User: The target is a DUF4625 domain-containing protein from Hyunsoonleella.

Target sequence: MMSLKFITPLFLFILLFTHCANDDMPEEAVEIRLSNVSQFDYKNITVNSTNFEDLEAGKTSTYKTFDLAYRYGFVELEIDGATYTIQPIDYVGETPLKKGKYTYQIDANDSMEQYGKLILIFVED

Starting nanobody, numbered sequentially along the chain: QVQLVESGGGLVQAGGSLRLSCAASGSSISSYHMGWYRQAPGKQREVVATSTTSGRTNYADSVKGRFTISRDNDKNTVDLQMNNLKPEDTADYYCRAAGNDEWRGYLDYWGQGTQVTVSS

Predicted structure:
Amino acid sequence: MMSLKFITPLFLFILLFTHCANDDMPEEAVEIRLSNVSQFDYKNITVNSTNFEDLEAGKTSTYKTFDLAYRYGFVELEIDGATYTIQPIDYVGETPLKKGKYTYQIDANDSMEQYGKLILIFVED
Amino acid sequence: QVQLVESGGGLVQAGGSLRLSCAASGSSISSYHMGWYRQAPGKQREVVATSTTSGRTNYADSVKGRFTISRDNDKNTVDLQMNNLKPEDTADYYCRAAGNDEWRGYLDYWGQGTQVTVSS
């Protein structure tokens, strides 16, 4: 039984082919900005894995690019030194956002509960 | 689950007034971000007026000074008073409620709409 050099060229060729396919441009990007529609200033803002600038009450951020996003997502920020979070359980039944510009408007209610204060309003720009 | 039912649409002459009402059921609106949106034929849906959970209001520039959003937490309603109506206000008007569910983190509800037609 000869496990000779015949297999090695095939595996190398497959690996090279997959590397070329993975270098394509991210021009189909999803752009999301934040809008603080609350009366509170937001600090230390994270959306999914992306950091945003601090955002005073009534202000809107710049757009940031996401490889994958949905009409809602993970949001974490601070109000008056306390941390508040939107934590999706999953995205079952949701379709990824297509290329375009979107706004996550973030409101804040009077709850002091970490997972109960923030409200996301999804907007297509 | 929140259900939203709009009412009060109809035909009105330019310069006239209408009051739209959004009746919510299934949950109190007191913890919801509420809004009125409109869509004219062939156009994208646009925001008209919003009421934040803290009671702050915002208006599209095209309706400032003419339209007033108000919420009544006791009646579980959100109304839109529309004064000095113009033909360009002709659209389907939709109520929206955005909320937080500690289990899902995201809630977004829309009504079926009410038609407003403003004749010149």

Expert: None of these binders has been made or tested, so all structures and binding effects are predictions.

User: Binder G99, in CDR3, only grazes target I119. What's the binding outcome of G to N at position 99?

Expert: A large predicted reduction, so the starting design remains the parent sequence. The mutant has no reliable placement on the target. Glycine may be needed here for its small size or for the backbone angles it allows.

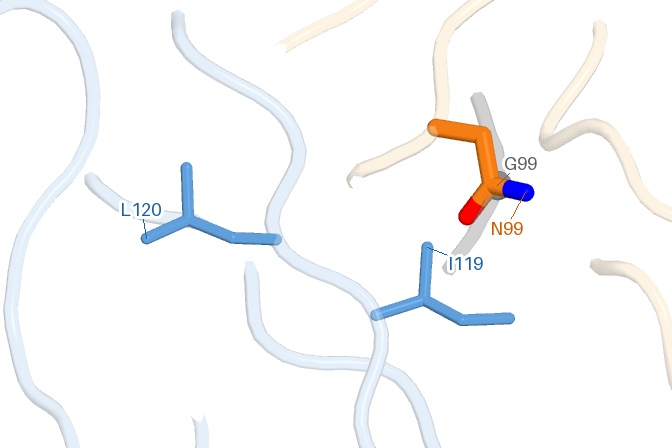
G to N at position 99 near target I119 and L120, with the old side chain gray, the new one orange and target residues blue. Each close-up shows one of several predicted models, with close polar atoms joined by dashes; only those that persist from model to model count as bonds in the text.

User: Next in CDR3, N100 rests against target G116 and hydrogen-bonds to the backbone of target L118. Rate N to Q at position 100 for its effect on binding.

Expert: Very harmful, by prediction, and the swap is dropped. No dependable binding arrangement emerges. Glutamine keeps the amide but adds a methylene, and that extra reach may be awkward in this parent sequence.

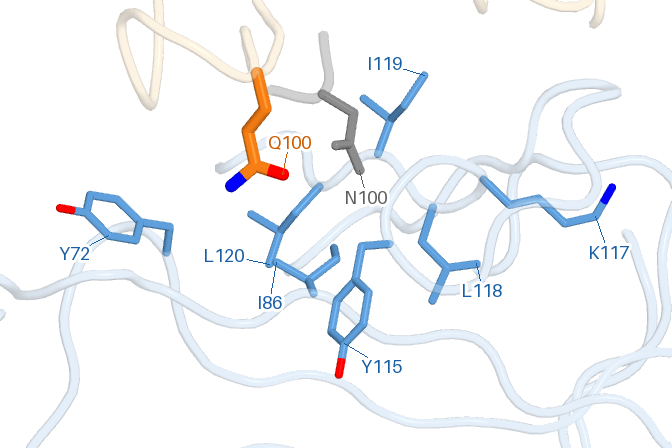
N to Q at position 100, with target Y115, L118 and I119.

User: CDR3's R104 brushes target Y72, Q87, P88 and I89. Would you expect R to A at position 104 to help this binder engage the target?

Expert: No, predicted engagement seems unaffected, and the parent sequence stays. Alanine makes no lasting contact with the target, which suggests that the arginine's glancing contacts contribute little.

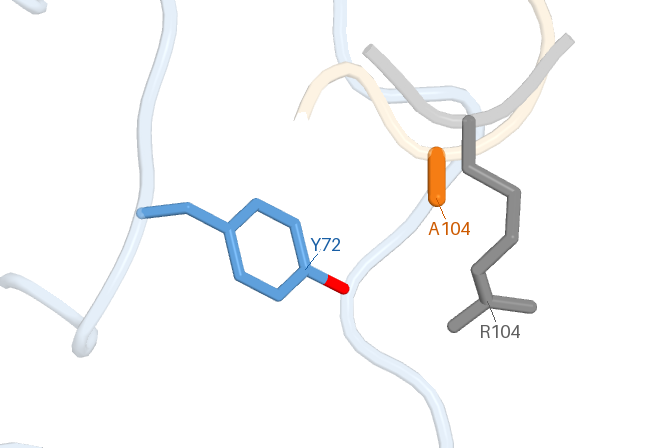
R to A at position 104, with target Y72.

User: Back to binder G99 and its faint contact with target I119. Would G to R at position 99 leave the binder binding any differently from the parent sequence?

Expert: Yes, it is predicted to bind far more weakly, so glycine stays. The mutant cannot be placed with confidence. A long, charged side chain fares as poorly as asparagine, pointing to a need for glycine itself.

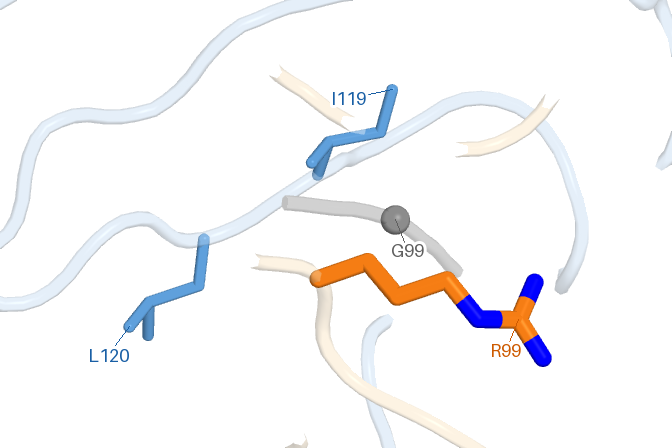
G to R at position 99, with target I119 and L120.

User: Y106 in CDR3 lies against target Y72 and L120. If Y to R at position 106 went into the binder, would the complex be more or less stable?

Expert: More stable, as modelled, and this mutant becomes the parent sequence. Arginine still leans on target Y72 and adds a salt bridge to target E94. Its long stem can plausibly replace some of the ring's packing while its positive tip reaches the acid.

Elsewhere, the backbone of binder S31 gains a hydrogen bond to target N109, and binder H33 and T52 meet target I119 and V37, respectively. Binder R56 leaves target Q39, binder N100 leaves target G116, and binder R96 loses its bond to the target F122 backbone. The gain may therefore partly reflect a wider resettling.

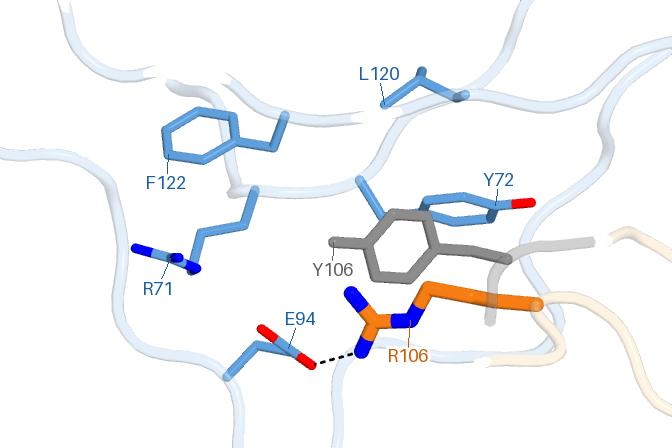
Y to R at position 106, with target Y72, E94 and L120.

User: CDR3's A98 lightly touches target I119 and I121. What's the binding outcome of A to F at position 98?

Expert: A steep reduction in predicted binding, so alanine is kept. No convincing complex emerges. Two isoleucines might seem good partners for phenylalanine, but there is probably too little room for its ring.

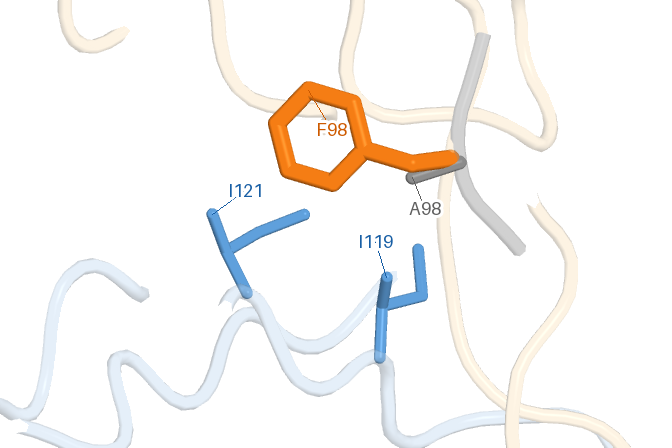
A to F at position 98, overlaid on the parent sequence's pose beside target I119 and I121.

User: Binder N100 now touches target I86 and hydrogen-bonds to target Y72 and the Y115 backbone. Rate N to P at position 100.

Expert: Neutral, most likely, according to the prediction, and it is not carried forward. Proline sits against target G116 and I119, while binder E102 and R106 lose their packing with target Y115 and Y72, respectively. New nonpolar contact or a stiffer loop may offset those losses and the missing hydrogen bonds.

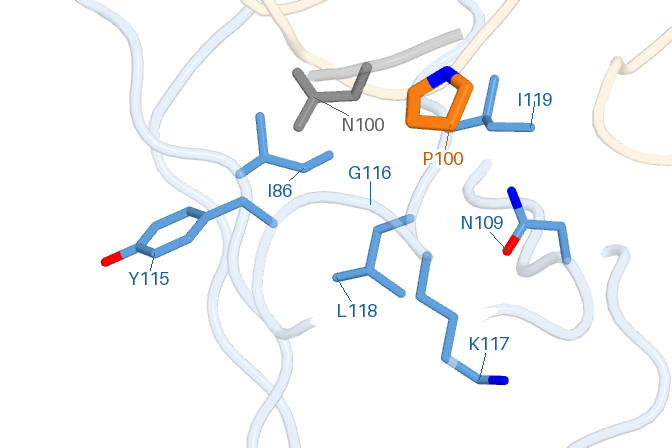
N to P at position 100, with target Y115, G116 and I119.

User: Binder R104 now skims only target I89. Would you expect R to N at position 104 to help engagement?

Expert: No, computed engagement is about the same, and the parent sequence stands. Asparagine skims target I89 too. Together with the alanine mutant, this suggests that neither length nor positive charge matters much here.

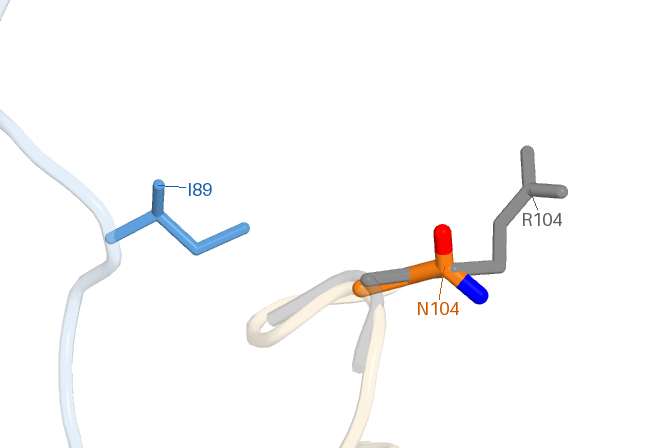
R to N at position 104, with target I89.

User: T53 in CDR2 hydrogen-bonds to target D107 through both backbone and side chain, bonds to the target A108 backbone, and nestles against target D107 and N109. Would T to S at position 53 make it bind any differently?

Expert: Yes, far more weakly in the prediction, so threonine stays. Serine keeps the backbone bond to target D107 and the bond to A108, and both touches N109 and bonds to its backbone. However, the side-chain bond and packing with D107 disappear, and binder N100 leaves target I86. Threonine's methyl probably fills space while aiming the hydroxyl at the aspartate.

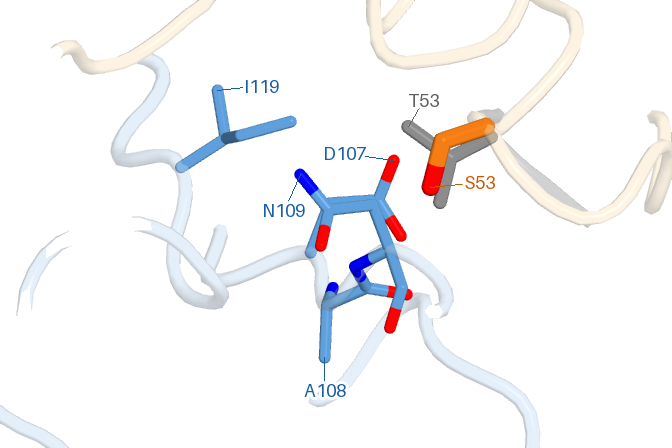
T to S at position 53, with target D107, A108 and N109.

User: H33 in CDR1 hydrogen-bonds to target D107 and rests on target I119 and I121. With H to Q at position 33, would the complex be more or less stable?

Expert: Much less stable, as computed, and the swap is discarded. The mutant's position on the target is uncertain. Glutamine can form hydrogen bonds, but it likely cannot replace a flat ring lying over the isoleucines.

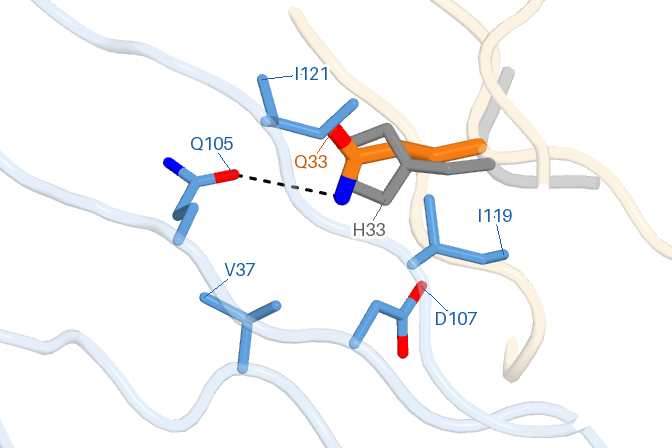
H to Q at position 33, with target D107, I119 and I121.

User: CDR3's E102 lies against target Y115. What's the binding outcome of E to V at position 102?

Expert: A predicted reduction, so glutamate remains. Valine still touches target Y115, while binder N100 gains a bond to the target L118 backbone and loses contact with target I86. These contacts don't clearly explain the decline.

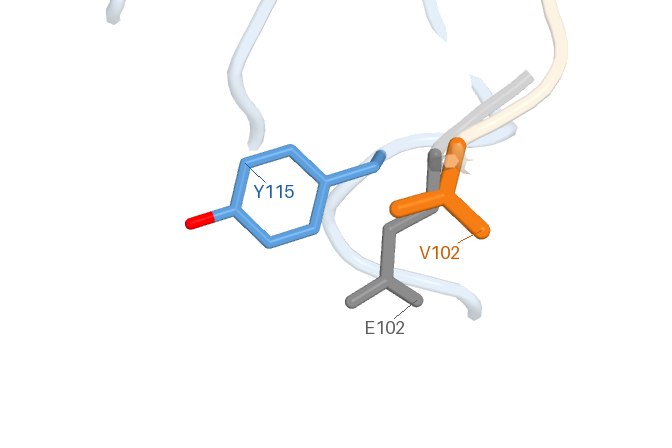
E to V at position 102, with target Y115.

User: In the parent sequence, N100 still touches target I86 and bonds to target Y72 and the Y115 backbone. Rate N to F at position 100.

Expert: Severely harmful, the prediction suggests, and the parent sequence is unchanged. There is no trustworthy bound structure. Since proline is tolerated without those hydrogen bonds, the ring's bulk is the likelier problem.

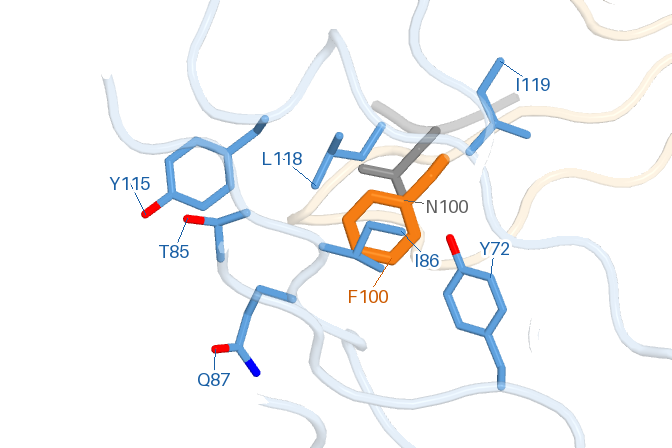
N to F at position 100, overlaid on the parent sequence's pose near target Y72, I86 and Y115.

User: T52 in CDR2 sits against target V37 and D107. Would you expect T to S at position 52 to help engagement?

Expert: Yes, it is predicted to help, and it joins R106 in the parent sequence. Serine leaves target D107, stays against V37 and gains a hydrogen bond to that valine's backbone. Losing the methyl may let the hydroxyl approach more closely.

Binder H33 now bonds to target Q105 and rests against D107 instead of bonding to it, and binder R56 gains contact with target V37. The bonds from binder S31 to target N109 and from binder N100 to target Y72 are lost.

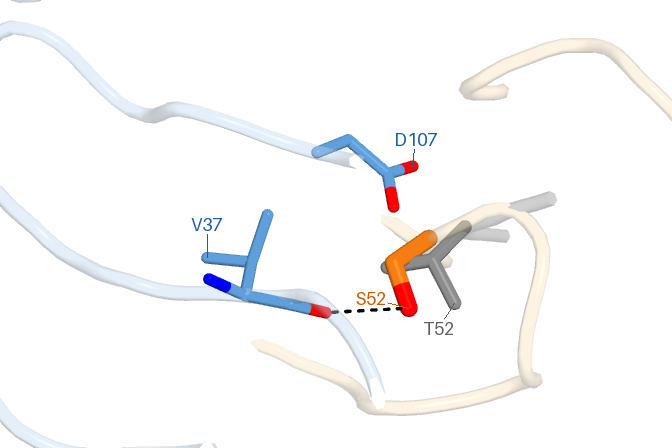
T to S at position 52, with target V37 and D107.

User: Binder S52 now touches target V37 and bonds to its backbone. Would S to N at position 52 change binding relative to the parent sequence?

Expert: Yes, modelled binding is far weaker, so serine stays. The mutant finds no well-defined fit. With serine ahead of both threonine and asparagine, this spot appears to suit a very small polar side chain.

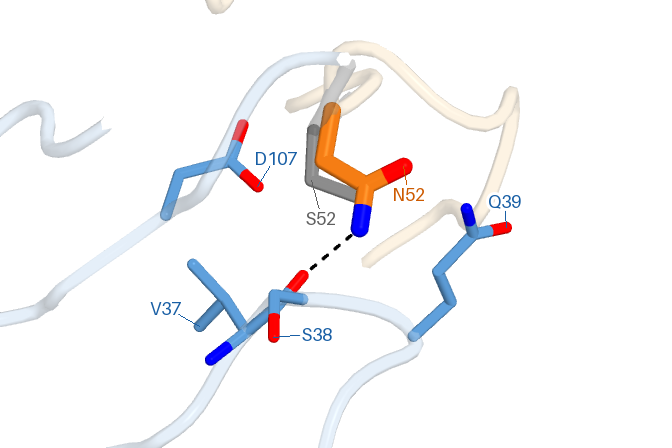
S to N at position 52, with target V37, S38 and D107.

User: Binder G99 still just reaches target I119. Would G to P at position 99 make the complex more or less stable?

Expert: Far less stable, by prediction, and glycine is retained. Again the binder cannot be reliably positioned. Proline restricts the backbone, so this fits the idea that the loop needs glycine's freedom, though crowding could also explain all three swaps.

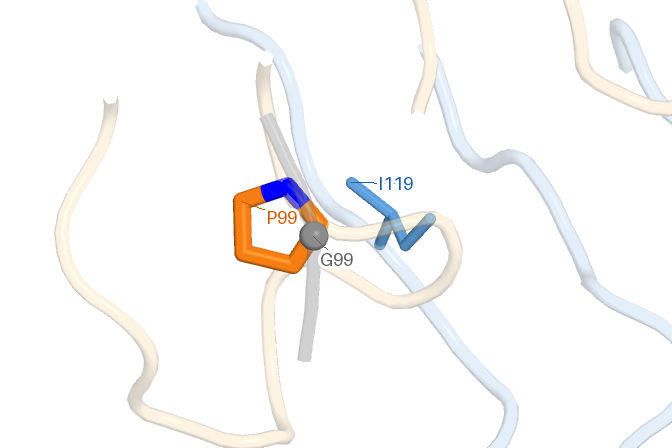
G to P at position 99, overlaid on the parent sequence's pose beside target I119.

User: Binder N100 now touches target G116 and bonds to the backbones of target Y115 and L118. What's the binding outcome of N to Q at position 100 in this parent sequence?

Expert: A predicted improvement, and the swap is carried forward. Glutamine keeps the bond to target Y115 and the contact with G116, and lies against L118 instead of bonding to it. The same swap is strongly disfavored in the starting design, so R106, S52 or both may seat the loop where the longer side chain fits.

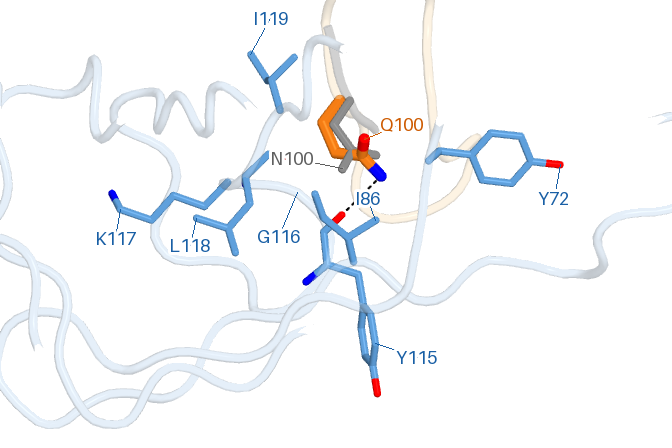
N to Q at position 100, with target Y115, G116 and L118.

User: S54 in CDR2 bonds to the target V37 backbone and touches target Q39. Rate S to P at position 54.

Expert: Very harmful to predicted binding, so serine is kept. No credible docked arrangement results. Proline has neither a hydroxyl nor a backbone NH to donate a hydrogen bond, and it may also distort the CDR2 turn.

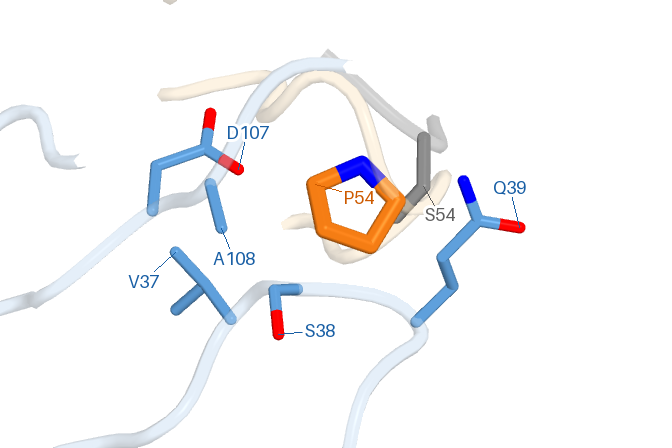
S to P at position 54, overlaid on the parent sequence's pose near target V37, S38 and Q39.

User: Which design comes out best overall?

Expert: The one combining Y to R at position 106, T to S at position 52 and N to Q at position 100. It is predicted to bind far better than the start, with a confidently modelled interface.

Its sequence is: QVQLVESGGGLVQAGGSLRLSCAASGSSISSYHMGWYRQAPGKQREVVATSSTSGRTNYADSVKGRFTISRDNDKNTVDLQMNNLKPEDTADYYCRAAGQDEWRGRLDYWGQGTQVTVSS

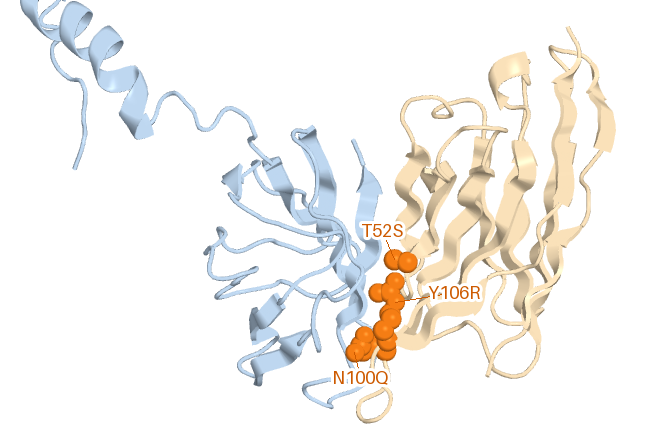
The whole final complex, with the target pale blue, the binder pale orange and side chains that differ from the start as orange spheres.

User: What does this target want from a binder?

Expert: The predictions favor small hydroxyl side chains in CDR2, matched to each site: serines at 52 and 54 bonding to the target V37 backbone, and threonine at 53 engaging target D107, A108 and N109. Nearby, binder R56 bonds to the target S38 backbone, though no swap probes it. In CDR1, they favor histidine at 33, which bonds to target Q105 and rests against D107 and I121.

In CDR3, they favor glutamine at 100, once S52 and R106 are present, and glutamate at 102. Both engage target Y115 and G116, although the glutamate sits near the like charge of target E113. Arginine is preferred to tyrosine at 106, but in the final complex it bonds to the target L120 backbone, so its earlier salt bridge may not be essential. Binder position 104 appears tolerant.

The predictions argue against replacing binder G99 or H33, removing the methyl at 53, enlarging 52, or placing phenylalanine at 98 or 100, valine at 102 or proline at 54.